# Substitutions in a minibinder against acyloxyacyl hydrolase

Target, acyloxyacyl hydrolase: MSTGVGIFNMVGAVNDDGYNHTPAELNLEYQSGTRFYGIGYMLGLLANTDGGVDGYGGLYANIALSPHWILTPEAGIGGYRQGQSKNMGSTFLFRLELGLAYQLPGKQRIGIKIAHLSNADLYRRNPGENELLITYSLPLN

Starting binder: SARARVRARYEALLAKPDRTEEDEEEIRFLRAVLENGGPPLQGPPGSDEYYPDPFSLAPPYLRLFFHLWHRV

In silico complex, binder last:
């Protein structure tokens, strides 16, 4: 189970409709223990301080770069509720994630995650948003 | 070569007397690297096991990720 705190709509994002905030974000993500050719599934939820919420699911892989350093690509799809947050041009969004974490002796992982949320130009507007998170992950067993 | 360096480190650790827990973890990792021919996969937090990465996922995903990051 992973938790993250950080910022939503950070640098490199298109700001249209007058929205130029970078609200704080809380993220919660479950990674399965089930492996299909070394790939698992994940389910996640984020909320930001402007009332934006996104629920998503997809695939992850944890790539061991050393006994301690782990690089985690993730890709998925989800549904976005704007609240008072950024208008993303659609409810349906793709999510891409890239995490880098250090695994501690107790098997917790502390790291950073960057993410990209967009509709991949499937809709007329695709402003997108980018995220930066500090993550803490712990074993469920 | 990089593979030769990994094998040399692996063999040096196997020959080491009085190995620490950290040494044992490095041995498991290096064995997985040698068997996979590159960085292996690992399970979620709490897993000690390494898995093969037959698709070599990092390079193609990194290219896609940063391509899309720049198109926003």
């Amino acid at each position: 189970m992973s938790t993250g705190v950080g910022i939503f709509n950070m640098v490199g994002a298109v700001n249209d409709d007058g929205y130029n905030h970078t609200p704080a974000e809380l993220n919660l993500e479950y990674q399965s223990g089930t492996r299909f050719y070394g790939i698992g599934y994940m389910l996640g939820l984020l909320a930001n301080t402007d009332g934006g919420v996104d629920g998503y699911g997809g695939l992850y892989a944890n790539i061991a770069l050393s006994p301690h350093w782990i690089l985690t690509p993730e890709a998925g799809i989800g549904g976005y509720r704007q609240g008072q947050s950024k208008n993303m041009g659609s409810t349906f969004l793709f999510r891409l994630e890239l995490g880098l974490a250090y695994q501690l002796p107790g098997k917790q992982r502390i790291g950073i995650k960057i993410a990209h949320l967009s509709n991949a130009d499937l809709y007329r507007r695709n402003p997108g948003e980018n995220e930066l998170l500090i993550t803490y992950s712990l074993p469920l067993n | 070569s990089a593979r030769a360096r990994v094998r040399a480190r692996y063999e040096a650790l196997l020959a080491k007397p009085d190995r620490t827990e950290e040494d044992e973890e490095e041995i498991r990792f290096l064995r997985a690297v040698l068997e996979n021919g590159g960085p292996p996969l690992q399970g979620p937090p709490g897993s000690d096991e390494y898995y093969p990465d037959p698709f070599s996922l990092a390079p193609p995903y990194l290219r896609l990720f940063f391509h899309l990051w720049h198109r926003v």

All structures and binding effects described here were computed rather than observed.

## Mutant 1

Binding with Q to L at position 42, F to Y at position 65 and W to F at position 69 was predicted to hold. Binder L42 kept its backbone hydrogen bonds to target N62 and reached target I70, while binder Y65 and F69 lost their hold on the patch around target I114. The contacts did not explain why this cost so little. The starting binder remained the parent, the design on which the next mutant was built.

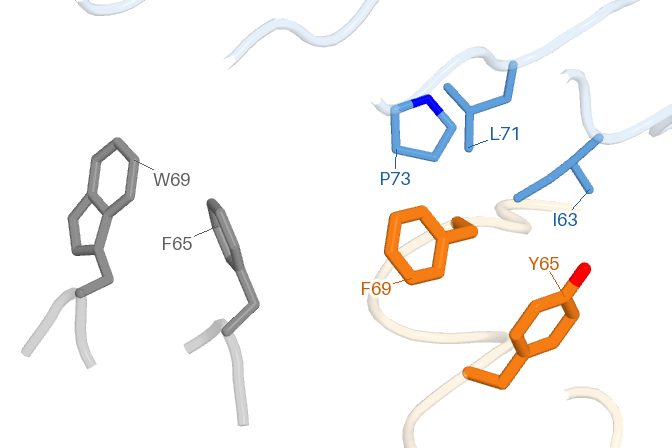
F to Y at position 65 and W to F at position 69, with old side chains gray, new ones orange, and target I63, L71 and P73 blue. These views use one predicted model apiece and draw its polar contacts as dashes; the description keeps to bonds found in a majority of the models.

## Mutant 2

If F to W at position 65 went ahead, the prediction ran, the parent would be matched as a binder. The larger ring still lay against target L96, E97 and L98, reached P73, and hydrogen-bonded to the target backbone at E74 and E97. The site apparently accepted extra aromatic bulk without rewarding it, and the parent was kept.

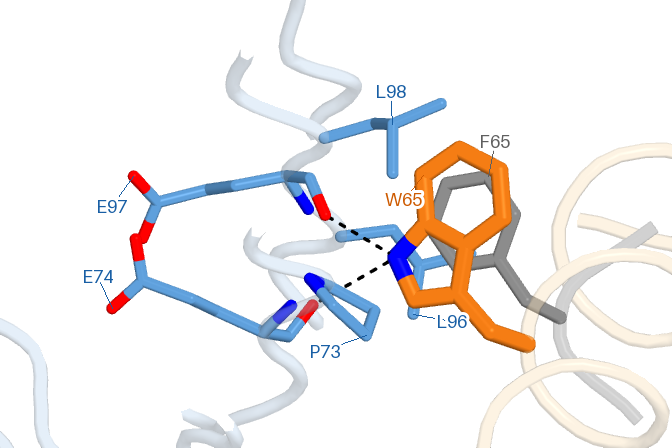
F to W at position 65, with target P73, E74, L96, E97 and L98.

## Mutant 3

Due to Y to P at position 51, the modelled interaction was reinforced. The tyrosine had made no lasting contact, and the proline only grazed target R35. Elsewhere, binder E25 gained a hydrogen bond to target H68, while binder D48 lost its salt bridge to target K107. Proline restricts the backbone, so the benefit may have come from shaping the binder's loop. This mutant became the parent.

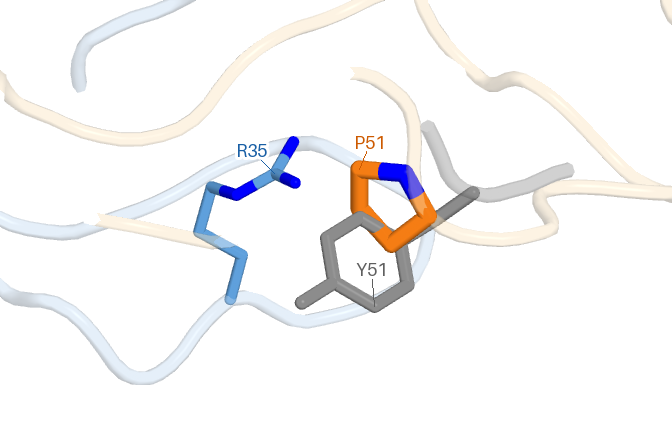
Y to P at position 51, with target R35.

## Mutant 4

The binder with L to F at position 41 was a stronger predicted hit than the parent. Leucine in this loop had rested against target G38 and I63; phenylalanine kept both and extended to target A61. Its broad ring probably covered these small and nonpolar residues more fully. The substitution was carried forward.

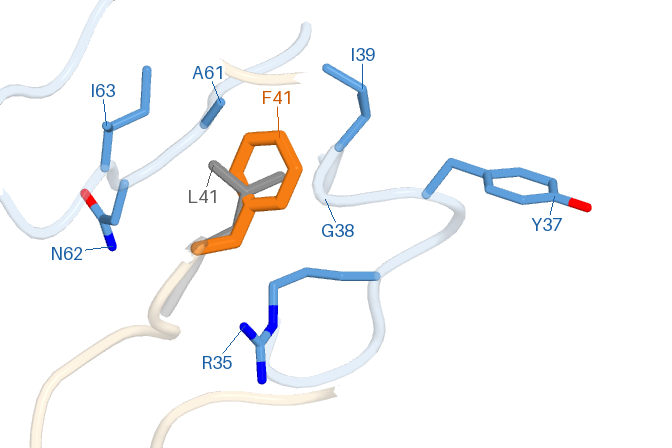
L to F at position 41, with target G38, A61, I63 and their neighbours.

## Mutant 5

Per the model, combining E to T at position 25, Q to I at position 42 and P to A at position 45 probably boosted affinity. Binder T25 stayed at the fringe, near target P67 and H68. Binder I42 kept its backbone hydrogen bonds and added packing against target N62, while A45 occupied proline's place against target R109 and S137 to P139.

New backbone hydrogen bonds joined binder P44 to target R109 and binder G46 to target K107, suggesting a better seated loop. No single substitution could be credited, and all three passed into the parent.

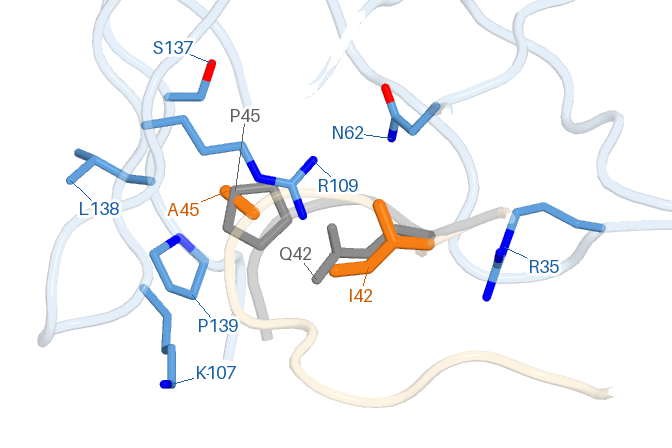
P to A at position 45 and Q to I at position 42, with target R35, N62, K107, R109 and S137 to P139.

## Mutant 6

Binding with A to L at position 45 was predicted to worsen sharply. Leucine still met target R109, S137 and P139 but lost L138, and the backbone bond between binder G46 and target K107 disappeared. A site that had accepted compact proline and alanine probably could not fit leucine without displacing the loop. Alanine stayed.

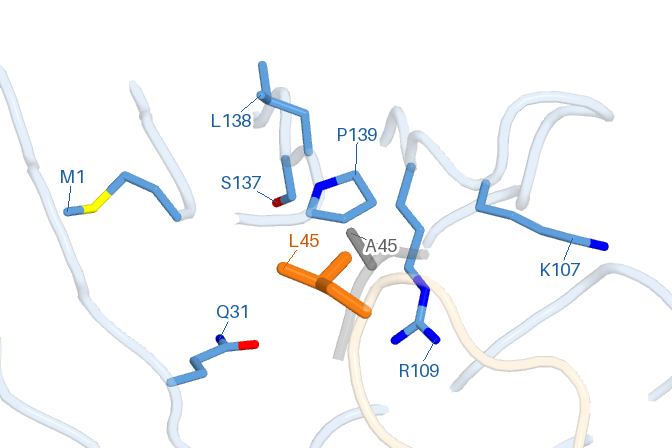
A to L at position 45, with target K107, R109 and S137 to P139.

## Mutant 7

If R to N at position 28, A to E at position 58 and L to Q at position 62 went ahead, the parent was expected to be much the better binder. Replacing R28 removed a like charge near target K107. In the binder's third helix, however, position 58 lost target I63, and position 62 lost target I63, L71 and P73. Polar side chains likely suited this greasy surface poorly, though the effects could not be separated. None was kept.

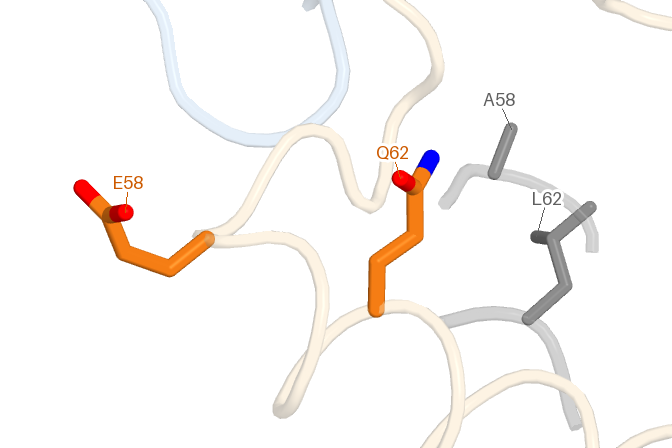
L to Q at position 62 and A to E at position 58, with no target residue close enough to draw.

## Mutant 8

Due to W to Q at position 69, the computed interaction was severely undermined. Tryptophan had stretched from the third helix across target L96, E97 and I114 to H116, whereas glutamine found no stable partner. Since phenylalanine had been tolerated in mutant 1, albeit with other substitutions and an earlier parent, aromatic character may have mattered more than tryptophan itself. W69 was retained.

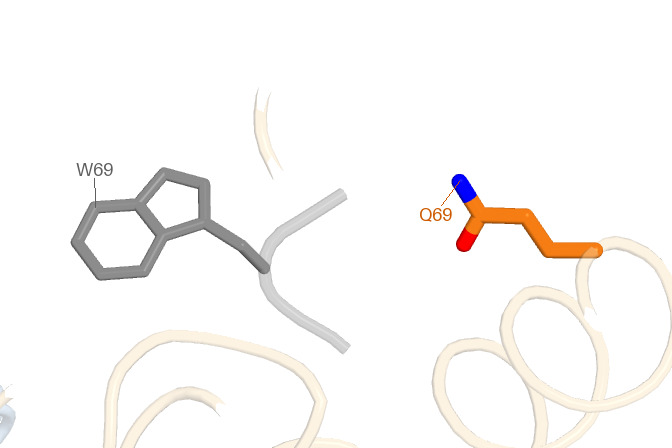
W to Q at position 69, with no target residue near enough to show.

## Mutant 9

The binder with G to L at position 46 was a weaker predicted hit than the parent. Leucine reached target P139, L140 and N141 but gave up the backbone bond to target K107, and binder A45 slipped off target R109 and L138. Glycine probably allowed a loop shape worth more than the added packing, and it was kept.

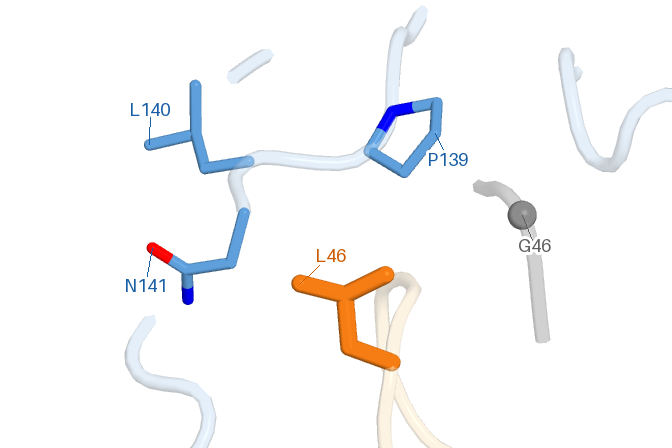
G to L at position 46, with target P139, L140 and N141.

## Mutant 10

Per the model, P to G at position 44 probably lowered affinity by a wide margin. The backbone bond to target R109 survived, but the ring's contacts with target Q31 and G33 vanished, as did the bond from binder G43 to target N62. Lost packing and added flexibility may both have contributed. The parent was unchanged.

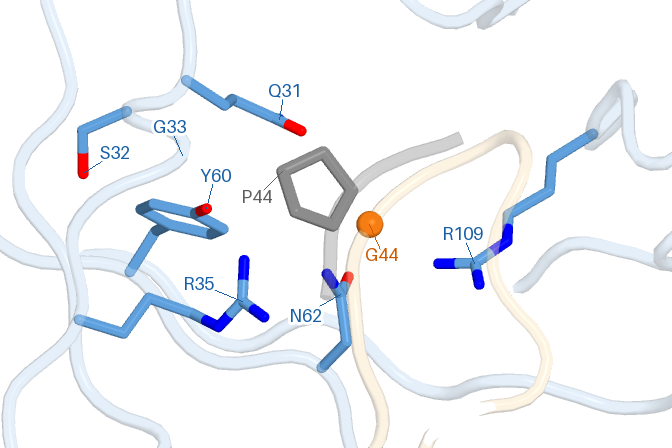
P to G at position 44, with target Q31, G33, N62 and R109.

## Mutant 11

Binding with F to L at position 65 was computed to worsen greatly. Phenylalanine had covered target P73 and L96 to L98; leucine made no persistent contact, and the binder shifted on the target. Tryptophan and, in combination, tyrosine had been tolerated earlier, so the position seemed to need an aromatic ring beyond mere hydrophobicity. The substitution was dropped.

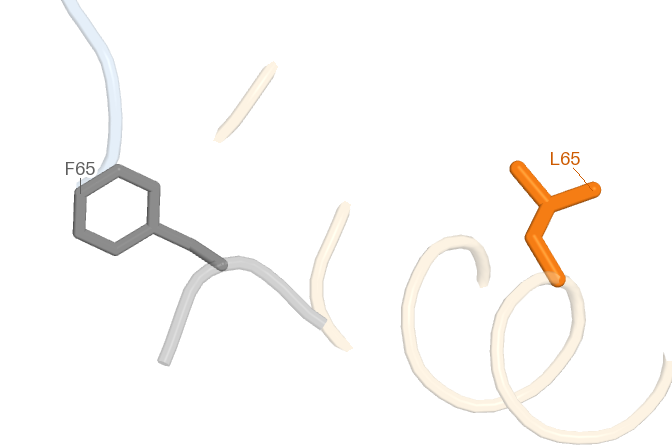
F to L at position 65, with no target residue within drawing range.

## Mutant 12

If F to N at position 29 went ahead, the parent was predicted to be the better binder by far. Phenylalanine in the second helix had lain along target A64 to P67. The mutant could not be placed reliably on the target, leaving its contacts unknown, but a small amide presumably could not replace that nonpolar surface. F29 stayed.

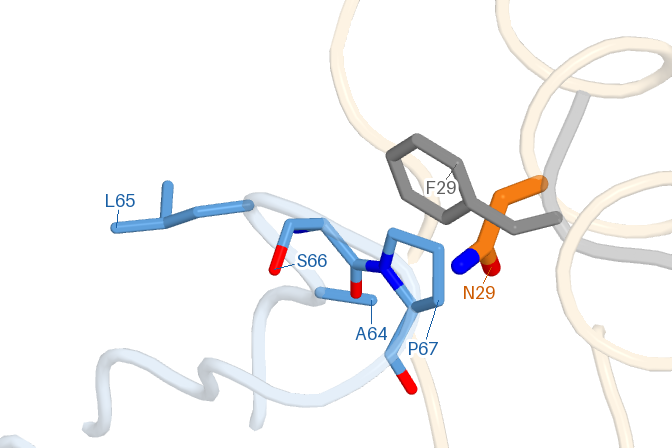
F to N at position 29, with target A64, L65, S66 and P67.

## Mutant 13

With F to W at position 66, the modelled interaction was essentially undisturbed. Phenylalanine had touched target L98 from the third helix, and tryptophan did not settle against the target. That contact therefore appeared to contribute little. The parent was kept.

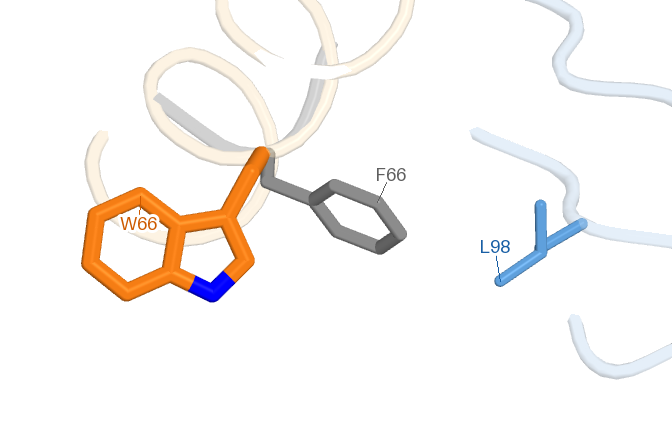
F to W at position 66, with target L98.

## Mutant 14

The binder with E to R at position 22, F to M at position 41 and Y to F at position 50 was a far weaker predicted hit than the parent. Arginine lost glutamate's hydrogen bond to target H68 and merely brushed that residue. Binder M41 still met target G38, A61 and I63, and binder F50 still met target A64. The broken bond or the missing ring at position 41 could have been responsible, but neither was isolated. All three substitutions were discarded.

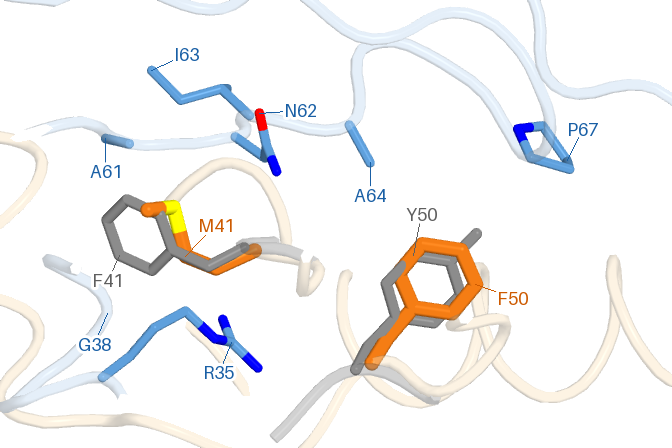
F to M at position 41 and Y to F at position 50, with target G38, A61, I63 and A64.

## Mutant 15

Per the model, Y to F at position 61 probably lowered affinity steeply. Tyrosine in the third helix had hydrogen-bonded to the backbone of target Y37 while leaning on target I39. Phenylalanine kept I39 and added target A61 and P73, but lost the bond. Extra nonpolar contact apparently could not compensate for the hydroxyl, and tyrosine was retained.

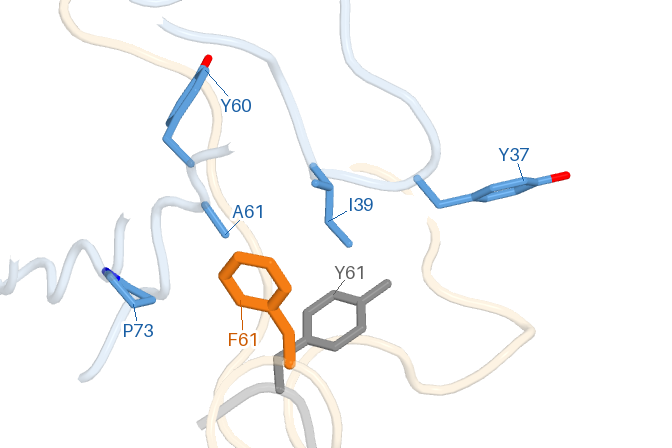
Y to F at position 61, with target Y37, I39, A61 and P73.

## Mutant 16

Binding with I to L at position 42 was expected to hold. Leucine preserved the backbone pairing with target N62 and the packing against target N62 and I70, gaining contact with target A64 while losing a backbone bond to target R35. The isomers seemed interchangeable here, and isoleucine stayed.

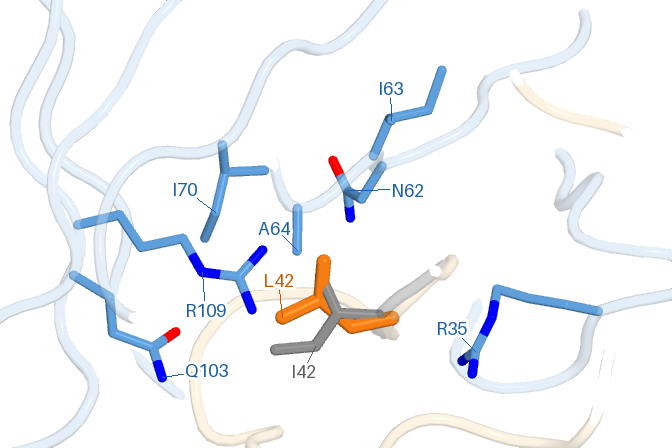
I to L at position 42, with target R35, N62, A64 and I70.

## Mutant 17

If F to M at position 29 went ahead, the model indicated, the parent would be the better binder. Methionine touched the same target stretch, A64 to P67, and cost less than asparagine had. A flexible nonpolar chain probably replaced a flat, rigid ring only in part. The substitution was not adopted.

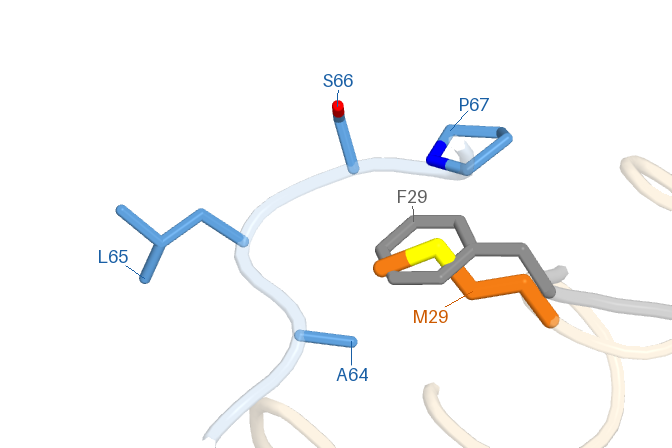
F to M at position 29, with target A64, L65, S66 and P67.

## Mutant 18

Due to P to S at position 44, the predicted interaction was badly undermined. Like glycine, serine kept the backbone bond to target R109 but lost target Q31 and G33. Together, the two mutants suggested that proline's ring mattered, for its packing, its rigidity or both. Proline remained.

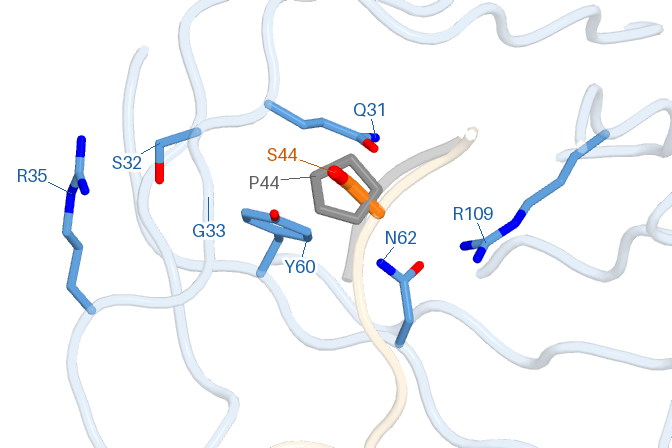
P to S at position 44, with target Q31, G33 and R109.

## What the target wants from a binder

The best design was mutant 5, predicted to bind far better than the starting binder. It carried E to T at position 25, L to F at position 41, Q to I at position 42, P to A at position 45 and Y to P at position 51.

Final binder: SARARVRARYEALLAKPDRTEEDETEIRFLRAVLENGGPPFIGPAGSDEYPPDPFSLAPPYLRLFFHLWHRV

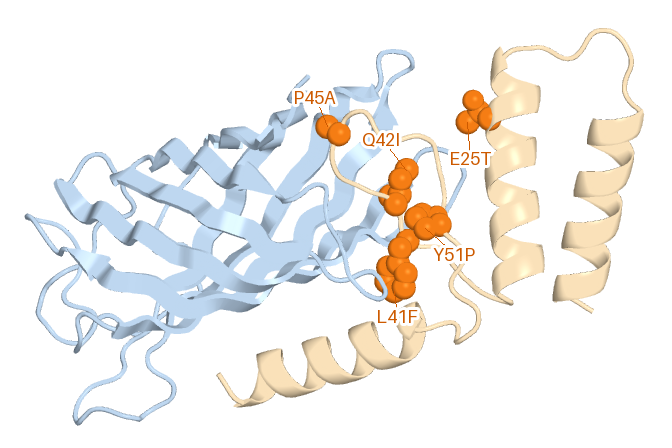
The final complex, with the target pale blue, the binder pale orange and side chains that differ from the start as orange spheres.

The predictions favored a binder loop whose backbone hydrogen-bonded to target N62, A64, K107 and R109. That loop did best with phenylalanine at position 41, isoleucine or leucine at 42, proline at 44 and 51, a compact residue at 45 and glycine at 46.

In the binder's helices, they favored an aromatic ring at position 29 against target A64 to P67, tyrosine at 61 bonded to the backbone of target Y37, and aromatic residues at 65 and 69 over the strands around target L96 and I114. Support for glutamate at binder position 22 and nonpolar residues at 58 and 62 came only from combined substitutions.

The changes to avoid, according to the predictions, were adding bulk at binder positions 45 or 46, removing the rings at 29, 44, 65 or 69, and deleting the hydroxyl at 61. Enlarging position 65 or 66 to tryptophan brought no computed benefit.